A tryptophan near the end of the target chain is the bulkiest residue of this site, a surface of helices and loops that mixes alanines and other nonpolar side chains with charged ones. The target is an ANTAR domain-containing protein from Nocardioides, and the binder is an antibody Fv.

Target sequence: MSGTPPPPGGPAEPTDALRDEVAHLHEAVRSQRDIGMAIGLLSARYSCSTEQAWRTMLRVSQDSNTKVRTVARILVATHDGSADAADAAVLATFVDHLPPSGWPTGPWTEEDLAP

Starting design: VH: QVQLVQSGAEVKKPGSSVKVSCKASGGTFSRKIIHWVRQAPGQGLEYLGYIFLYFKLLNYNEKFKGRVTITADKSTSTAYMELSSLRSEDTAVYYCARMETSPRYKASDYWGQGTMVTVSS VL: DVVMTQSPLSLPVTLGQPASISCRSSQSVDNEDVPNQLYWFQQRPGQSPRRLIYKVSNRDSGVPDRFSGSGSGTDFTLKISRVEAEDVGVYYCMQMFATPYTFGQGTKLEIK

Co-folded model of the target and the binder:
């Protein structure tokens, strides 16, 4: 980044570009956090590797035509008991990627997660 | 092979309730969304709500607030839609449906045969 | 609620000729993260509905390739390249982006 401060009385184009870049980076950080949480939740819930969890999320993203960050947000929200009714189609796609038997087993519920 | 079979036609008086059943076969009942849609005679399709047992998700069209109840029984693979405080404008064919875009199979939907509910005095 | 408006509501067509049905939503039925939540259904006389197109442009299994869907944002179109006698029925668009999910009013396709 060119570091020349703007003159008094108004920001220059580089200052606006920096504000846009900072907003972009904050969104990227939130997206990566959601993705990481979803991977961890899937891996723990279904006793699969973090790589397998990641690959499953990618398949869901592709088949639902939904960004992987949104798939991650939906899975985290579902774990937290705050799934939106509008998310049901993505969740149905996710369940379609689960094997009929073996891992993963059972639905996500607060009972399944309670100690 | 998925098949949805609904309960038979009903004639009801205003103010009463109706409970329509939808029995699913040939599939993983709890892993699929069951949608409910109705169609008044000569009219278009109207969405009522859904149940998704796997995640215990329910959705109701706010238009029917407090009058529609959607439930399911996993052991019999049967979904139910109950509509209370019936009015003449609730006269319709009621459908259950599954609307799938399966990543492992060809995309398909499945509809019950419909249940005619007639509300008359 | 998202209002889905179809045009025309009645569509008489000569066998073998093309048909086109428009569907307009009162607000966008997609966004950057969850695009293209627009669906098309056919209901033949006396039958349950049947999905033809999911997510704007994808044909369901067993749907003839003479059916195609297109559009984005608020404007969507179903086209039938050559109408056949079996295509008689009512066609509905449906959005599954915002609850409650809503259908268009229907377009009745008839053979002239």
């Amino acid at each position: 980044m060119s570091g020349t401060p703007p003159p008094p009385g108004g920001p220059a184009e580089p200052t606006d570009a920096l504000r846009d870049e900072v907003a972009h980076l904050h969104e990227a950080v939130r997206s990566q956090r959601d993705i990481g949480m979803a991977i961890g939740l899937l891996s723990a819930r279904y006793s699969c590797s973090t790589e397998q969890a990641w690959r499953t999320m990618l398949r869901v993203s592709q088949d639902s035509n939904t960004k992987v960050r949104t798939v991650a947000r939906i899975l985290v929200a579902t774990h937290d008991g705050s799934a939106d009714a509008a998310d049901a189609a993505v969740l149905a796609t996710f369940v379609d990627h689960l094997p009929p038997s073996g891992w993963p087993t059972g639905p996500w519920t607060e009972e399944d997660l309670a100690p | 092979q998925v098949q949805l079979v609904q309960s038979g036609a009903e004639v009801k008086k205003p103010g009463s309730s109706v409970k329509v059943s939808c029995k699913a076969s040939g599939g993983t009942f709890s892993r699929k969304i069951i949608h409910w849609v109705r169609q008044a005679p000569g009219q278009g399709l109207e969405y009522l709500g859904y149940i998704f047992l796997y995640f215990k998700l329910l959705n109701y069209n706010e238009k029917f607030k407090g009058r529609v109840t959607i439930t399911a029984d996993k052991s019999t693979s049967t979904a139910y839609m109950e509509l209370s405080s019936l009015r003449s404008e609730d006269t319709a064919v009621y459908y259950c449906a599954r609307m799938e875009t399966s990543p492992r199979y060809k995309a398909s939907d499945y509809w019950g045969q419909g249940t005619m509910v007639t509300v008359s005095s | 609620d998202v209002v889905m408006t179809q045009s025309p509501l009645s569509l008489p067509v000569t066998l073998g000729q093309p048909a086109s049905i428009s569907c307009r939503s009162s607000q966008s039925v997609d966004n950057e993260d969850v695009p293209n939540q627009l669906y098309w259904f056919q209901q033949r006389p006396g039958q349950s509905p049947r999905r033809l197109i999911y997510k704007v442009s994808n044909r369901d299994s067993g749907v003839p390739d003479r059916f195609s869907g297109s559009g984005s944002g608020t404007d969507f179109t179903l086209k039938i390249s050559r109408v056949e006698a079996e295509d008689v029925g009512v066609y509905y668009c449906m959005q599954m982006f915002a609850t409650p999910y809503t259908f268009g009013q229907g377009t009745k396709l008839e053979i002239k």

All structures and binding outcomes here are computed predictions, and none has been measured. Numbering is sequential along each chain and follows no antibody scheme. Each design is compared with the parent sequence, meaning the best design up to that point.

## Design 1: heavy-chain P103H

Heavy-chain P103, in CDR-H3, rests against target D63. Could P103H weaken the interaction with the target?

Prediction: Unlikely; it should stay similar. Histidine also rests against D63, and elsewhere heavy-chain Y54 gains a hydrogen bond to target Y46. The D63 contact apparently does not require proline. The parent sequence stays.

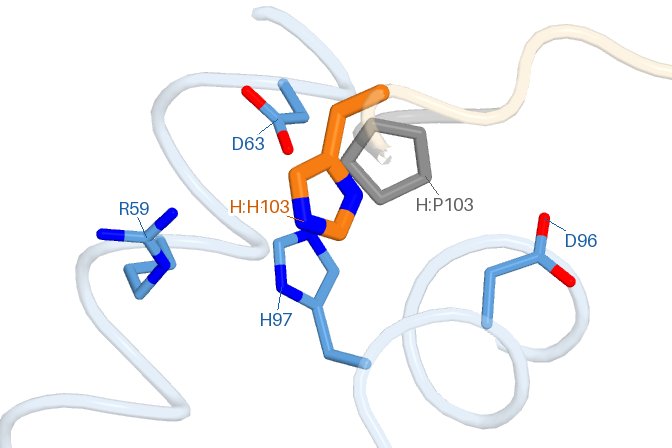
Heavy-chain P103H near target D63, D96 and H97, with the old side chain gray, the new one orange and target residues blue. Dashes in these pictures mark polar contacts in a single prediction; the text follows the consensus of the predictions, so the two can differ.

## Design 2: heavy-chain R31Y

Heavy-chain R31, in CDR-H1, lies against target V95 and hydrogen-bonds to the backbone of target L98 and P99. Would you expect R31Y to loosen this binder's hold?

Prediction: Yes, the modelled hold loosens. Tyrosine keeps the V95 contact but loses the backbone bonds, and heavy-chain F55 parts from target F94. Arginine's flexible reach and multiple donors probably suit these backbone carbonyls better than a rigid ring does. R31 is retained.

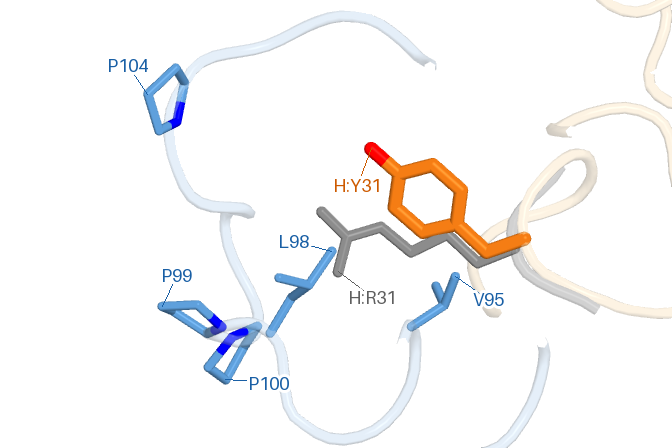
Heavy-chain R31Y beside target V95, L98 and P99.

## Design 3: heavy-chain R31I

The same arginine, with its contacts to target V95, L98 and P99, now becomes isoleucine. Does R31I leave the target bound more firmly than the parent sequence does?

Prediction: No, far less firmly in the model, and the substitution is dropped. The variant cannot be placed reliably on the target, so its contacts are unknown. A short hydrocarbon side chain cannot replace arginine's hydrogen bonds, which may explain the loss.

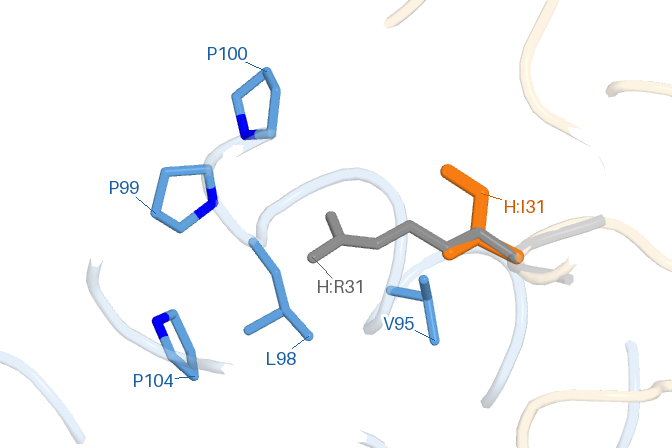
Heavy-chain R31I, laid onto the earlier design's pose, near target V95, L98 and P99.

## Design 4: heavy-chain L57K and P103R, light-chain Y101F

Heavy-chain L57, in CDR-H2, contacts target A83, and heavy-chain P103 contacts target D63. Light-chain Y101, in CDR-L3, grazes target A85 and A86. Should this combination be considered a gain-of-binding variant?

Prediction: No, predicted binding is about the same. K57 meets target L91, F101 meets A86, and R103 keeps D63 while bonding to the backbone of target Q62. Among other shifts, heavy-chain R104 bonds to the target D96 backbone and light-chain P35 loses target N65. Gains and losses may cancel, and the parent sequence stands.

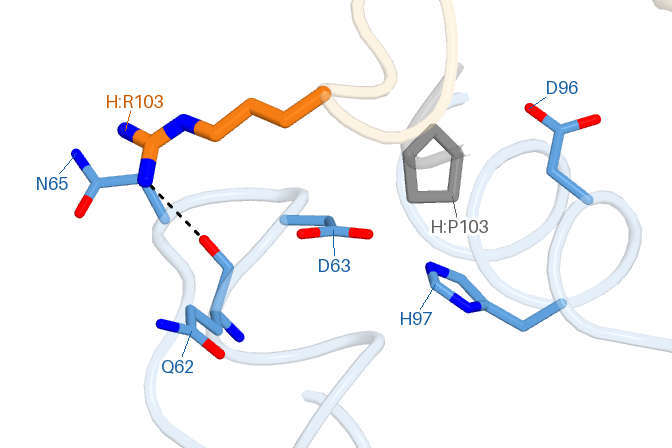
Heavy-chain P103R near target Q62, D63 and N65.

## Design 5: heavy-chain L57M

Heavy-chain L57, which touches target A83, now changes alone. Is L57M deleterious to binding of the target?

Prediction: No; it is expected to be advantageous. Methionine lies against target A88 and L91, and light-chain Y101 gains a hydrogen bond to the target A85 backbone. The longer, unbranched side chain probably reaches this nonpolar helix face more easily than leucine. L57M enters the parent sequence.

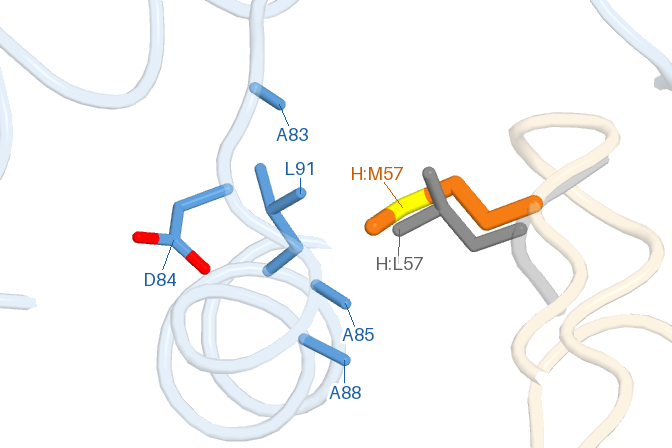
Heavy-chain L57M with target A83, A88 and L91.

## Design 6: light-chain V34L

Light-chain V34, in CDR-L1, has no consistent contact with the target. Could V34L weaken the interaction?

Prediction: Unlikely; it is predicted to strengthen it. Leucine reaches target A86. Its extra carbon plausibly closes a small gap and covers the alanine's methyl group. V34L is carried forward alongside heavy-chain L57M.

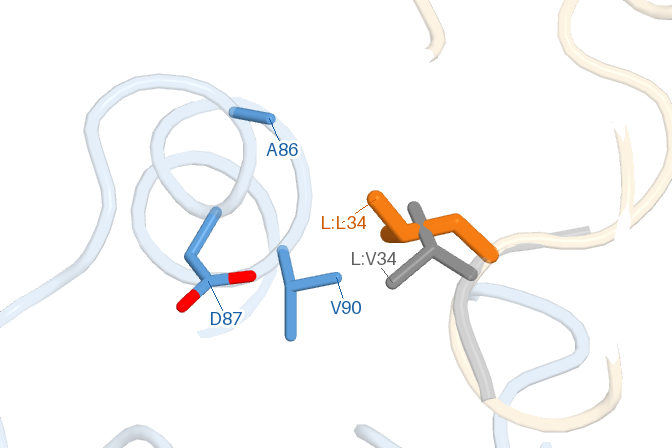
Light-chain V34L near target A86, D87 and V90.

## Design 7: heavy-chain F52H

Heavy-chain F52, in CDR-H2, sits against target L91 and A92. Would you expect F52H to loosen the binder's hold?

Prediction: Yes, the computed hold loosens greatly. No dependable arrangement of the complex emerges, so new contacts cannot be read. A smaller, polar ring is probably a poor partner for leucine and alanine side chains, which offer its nitrogens no hydrogen bonds. F52 stays.

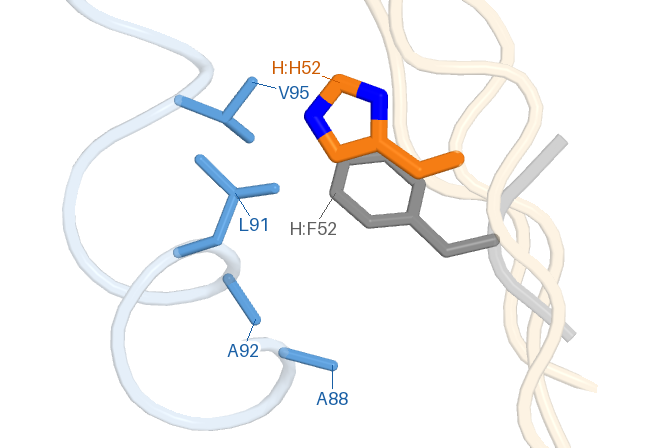
Heavy-chain F52H with target A88, L91, A92 and V95.

## Design 8: heavy-chain R31I, Y50F and N59L

Heavy-chain R31 now bonds to the target backbone at V95, L98 and P99. In CDR-H2, Y50 touches target A85 and A88 and bonds to the A85 backbone, while N59 touches A85. I'm curious: do these substitutions leave the target bound more firmly?

Prediction: No, the model has it bound much less firmly. I31 still touches V95, F50 touches A85 and A88, and L59 touches A85, but the backbone bonds vanish. Light-chain T99 also loses A85. Missing hydrogen bonds are a likely cause, though R31I was already very costly alone and the others' share is unknown. None is kept.

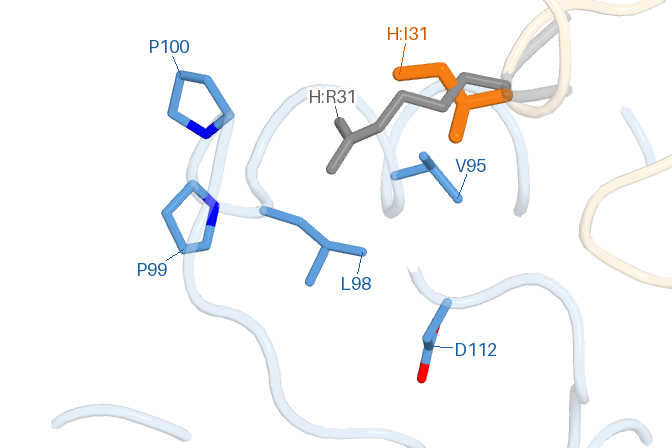
Heavy-chain R31I near target V95, L98 and P99.

## Design 9: heavy-chain I33L, M57L and P103R

Heavy-chain I33, in CDR-H1, covers target A88 and A92. Heavy-chain M57 covers target A88 and L91, and P103 meets target D63. Should this be considered a gain-of-binding variant?

Prediction: No, it loses a great deal of predicted binding. L33 keeps only A88, and L57 merely brushes target A83 and L91, although R103 adds backbone bonds with target Q62 and D63. Thinner packing on the helix probably outweighs those bonds, but the substitutions are not separated here. The parent sequence is unchanged.

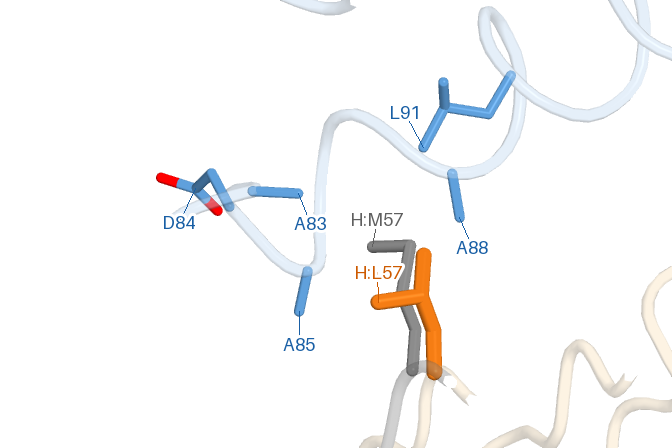
Heavy-chain M57L with target A83, A88 and L91.

## Design 10: heavy-chain Y54L and P103K, light-chain Y101G

Heavy-chain Y54, in CDR-H2, hydrogen-bonds to target Y46 and lies on target V95 and L98. Heavy-chain P103 touches target D63, and light-chain Y101 bonds to the target A85 backbone. Is this combination deleterious to binding?

Prediction: Yes, it is computed to be deleterious and is set aside. L54 keeps V95 and picks up target D112 and W108, but loses Y46 and L98. K103 still touches D63, while G101 makes no lasting contact. Losing both tyrosines' hydrogen bonds may be responsible, though neither can be singled out.

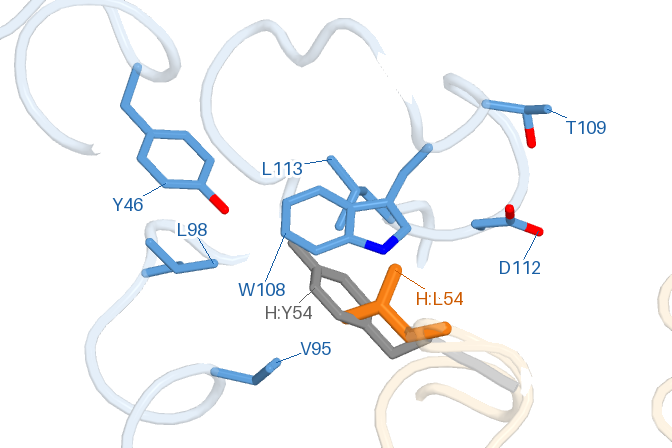
Heavy-chain Y54L among target Y46, V95, L98, W108 and D112.

## Design 11: heavy-chain P103R, light-chain L34V and P35Y

Heavy-chain P103 contacts target D63. In CDR-L1, L34 contacts target A86 and P35 only skims target N65. Could these substitutions weaken the interaction?

Prediction: Unlikely; it is expected to stay similar. R103 forms a salt bridge with D63, and Y35 contacts target N65 and K67, adding hydrogen bonds to N65 through its backbone. However, V34 gives up A86, and light-chain E32 loses its salt bridge to K67. These and other rearrangements seem to balance, and nothing is carried forward.

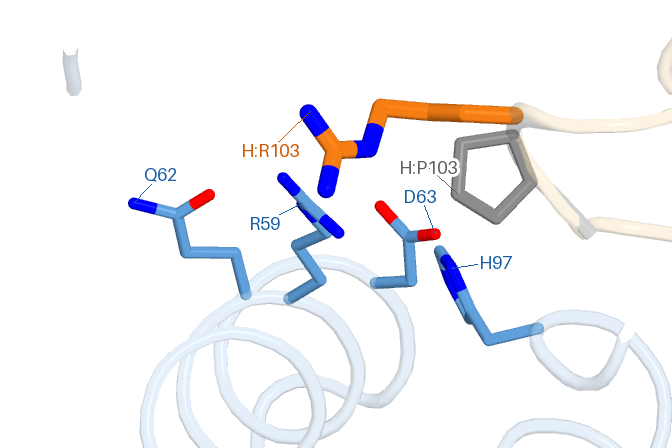
Heavy-chain P103R, with the old binder laid onto the new pose, near target R59, Q62 and D63.

## Design 12: heavy-chain Y54E

Heavy-chain Y54 bonds to target Y46 while its ring covers target V95 and L98. Would you expect Y54E to loosen the hold?

Prediction: Yes, the predicted hold loosens. Glutamate retains only V95, and heavy-chain R31 loses its bonds to the V95 and L98 backbone. A carboxylate probably suits this nonpolar patch poorly and may also distract the arginine. Y54 remains.

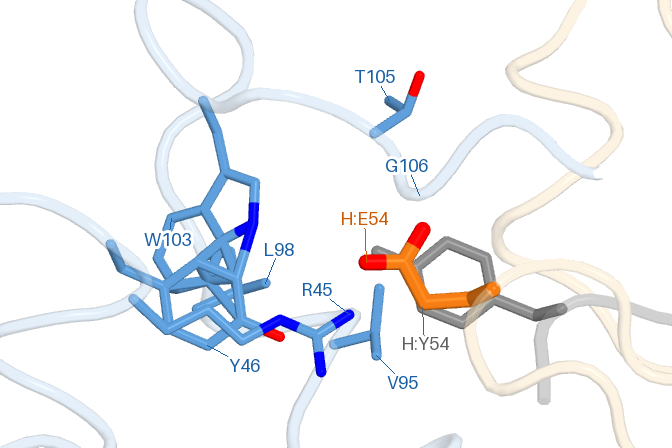
Heavy-chain Y54E near target R45, Y46, V95 and L98.

## Design 13: heavy-chain Y50V

Heavy-chain Y50 rests on target A85 and A88 and bonds to the A85 backbone. I would appreciate your insight: does Y50V leave the target bound more firmly?

Prediction: No, far less firmly as modelled. Valine has no stable contact with the target. It appears too short to reach the alanines and has no hydroxyl to offer the backbone. The parent sequence keeps Y50.

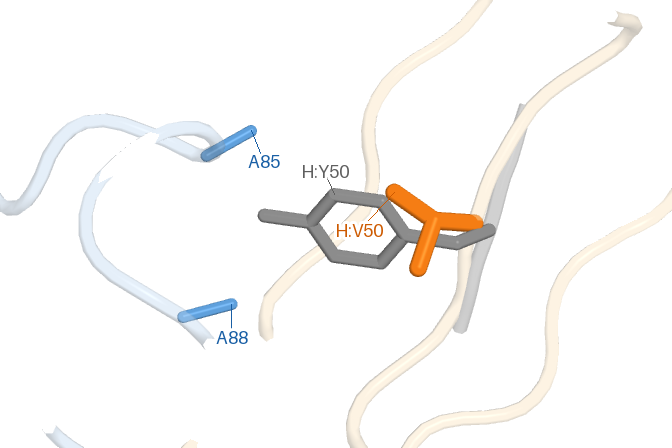
Heavy-chain Y50V with target A85 and A88.

## Design 14: heavy-chain P103R, R104L and Y105S

In CDR-H3, P103 touches target D63, R104 bonds to the target D96 backbone, and Y105 has no regular target partner. Should this be considered a gain-of-binding variant?

Prediction: Yes, it is predicted to gain binding. R103 rests on D63 and bonds to it through its own backbone, L104 lies against target H97, and S105 grazes D96. Neighbouring heavy-chain S102 gains a hydrogen bond to D63. The loop may fit better as a whole, but no single substitution can take the credit. All three join the parent sequence.

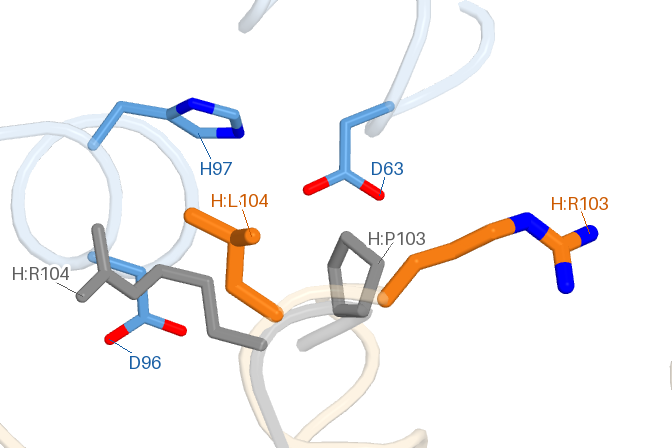
Heavy-chain R104L and P103R with target D63, D96 and H97.

## Design 15: heavy-chain L53P and K56N, light-chain Y101F

In CDR-H2, L53 makes no persistent target contact and K56 just brushes target L113. Light-chain Y101 bonds to the target A85 backbone. Is this set deleterious to binding?

Prediction: No, it is modelled as roughly neutral. Neither P53 nor N56 engages the target, while F101 trades the hydrogen bond for packing against target A85 and A86. Light-chain T99 loses A85. The new packing may offset the losses, and the parent sequence stays.

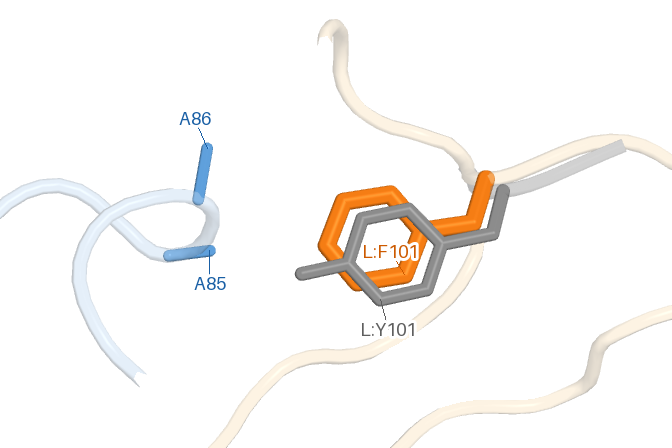
Light-chain Y101F beside target A85 and A86.

## Design 16: light-chain L34W

Light-chain L34 sits against target A86. Could L34W weaken the interaction?

Prediction: Yes, it is expected to weaken it greatly. Tryptophan only skims target R73, I74, A86, D87 and V90. Light-chain T99 and Y101 both lose their contacts with target A85, though heavy-chain Y54 picks up target W103. The indole is probably too large to settle here and disturbs CDR-L3. L34 is retained.

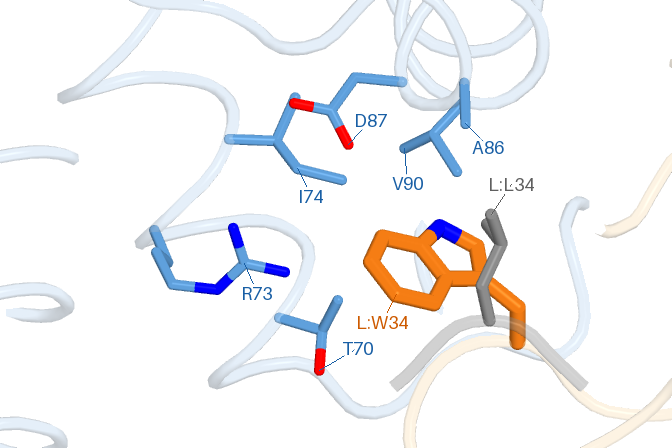
Light-chain L34W among target R73, I74, A86, D87 and V90.

## What the predictions favor

Design 14 is the best overall, with far better predicted binding than the start. It carries heavy-chain L57M, P103R, R104L and Y105S, and light-chain V34L.

Final sequence: VH: QVQLVQSGAEVKKPGSSVKVSCKASGGTFSRKIIHWVRQAPGQGLEYLGYIFLYFKMLNYNEKFKGRVTITADKSTSTAYMELSSLRSEDTAVYYCARMETSRLSKASDYWGQGTMVTVSS VL: DVVMTQSPLSLPVTLGQPASISCRSSQSVDNEDLPNQLYWFQQRPGQSPRRLIYKVSNRDSGVPDRFSGSGSGTDFTLKISRVEAEDVGVYYCMQMFATPYTFGQGTKLEIK

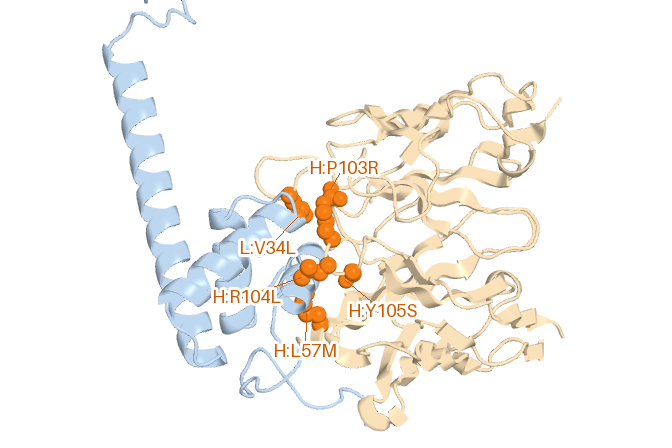
The whole final complex, with the target pale blue, the binder pale orange and side chains that differ from the start as orange spheres.

The predictions favor close nonpolar packing along the target helix from A85 to V95. The heavy chain supplies it with aromatic rings at 50, 52, 54 and 55, isoleucine at 33 and a flexible methionine at 57, although F55 is never varied. At light-chain 34, leucine fares better than either the shorter valine or the bulkier tryptophan.

They also favor hydrogen bonds around that patch, from heavy-chain R31 and Y50 to the target backbone and from heavy-chain Y54 to target Y46. In CDR-H3, R103, L104 and S105 are favored as a set facing target D63, D96 and H97, though position 103 tolerates several side chains. Salt bridges join heavy-chain K32 to target D96 and light-chain E32 to target K67 and R69, but their importance is untested.

The changes to avoid, by these predictions, are replacing arginine at heavy-chain 31, shrinking heavy-chain 50, placing a polar ring at heavy-chain 52 or an acid at heavy-chain 54, and overfilling light-chain 34.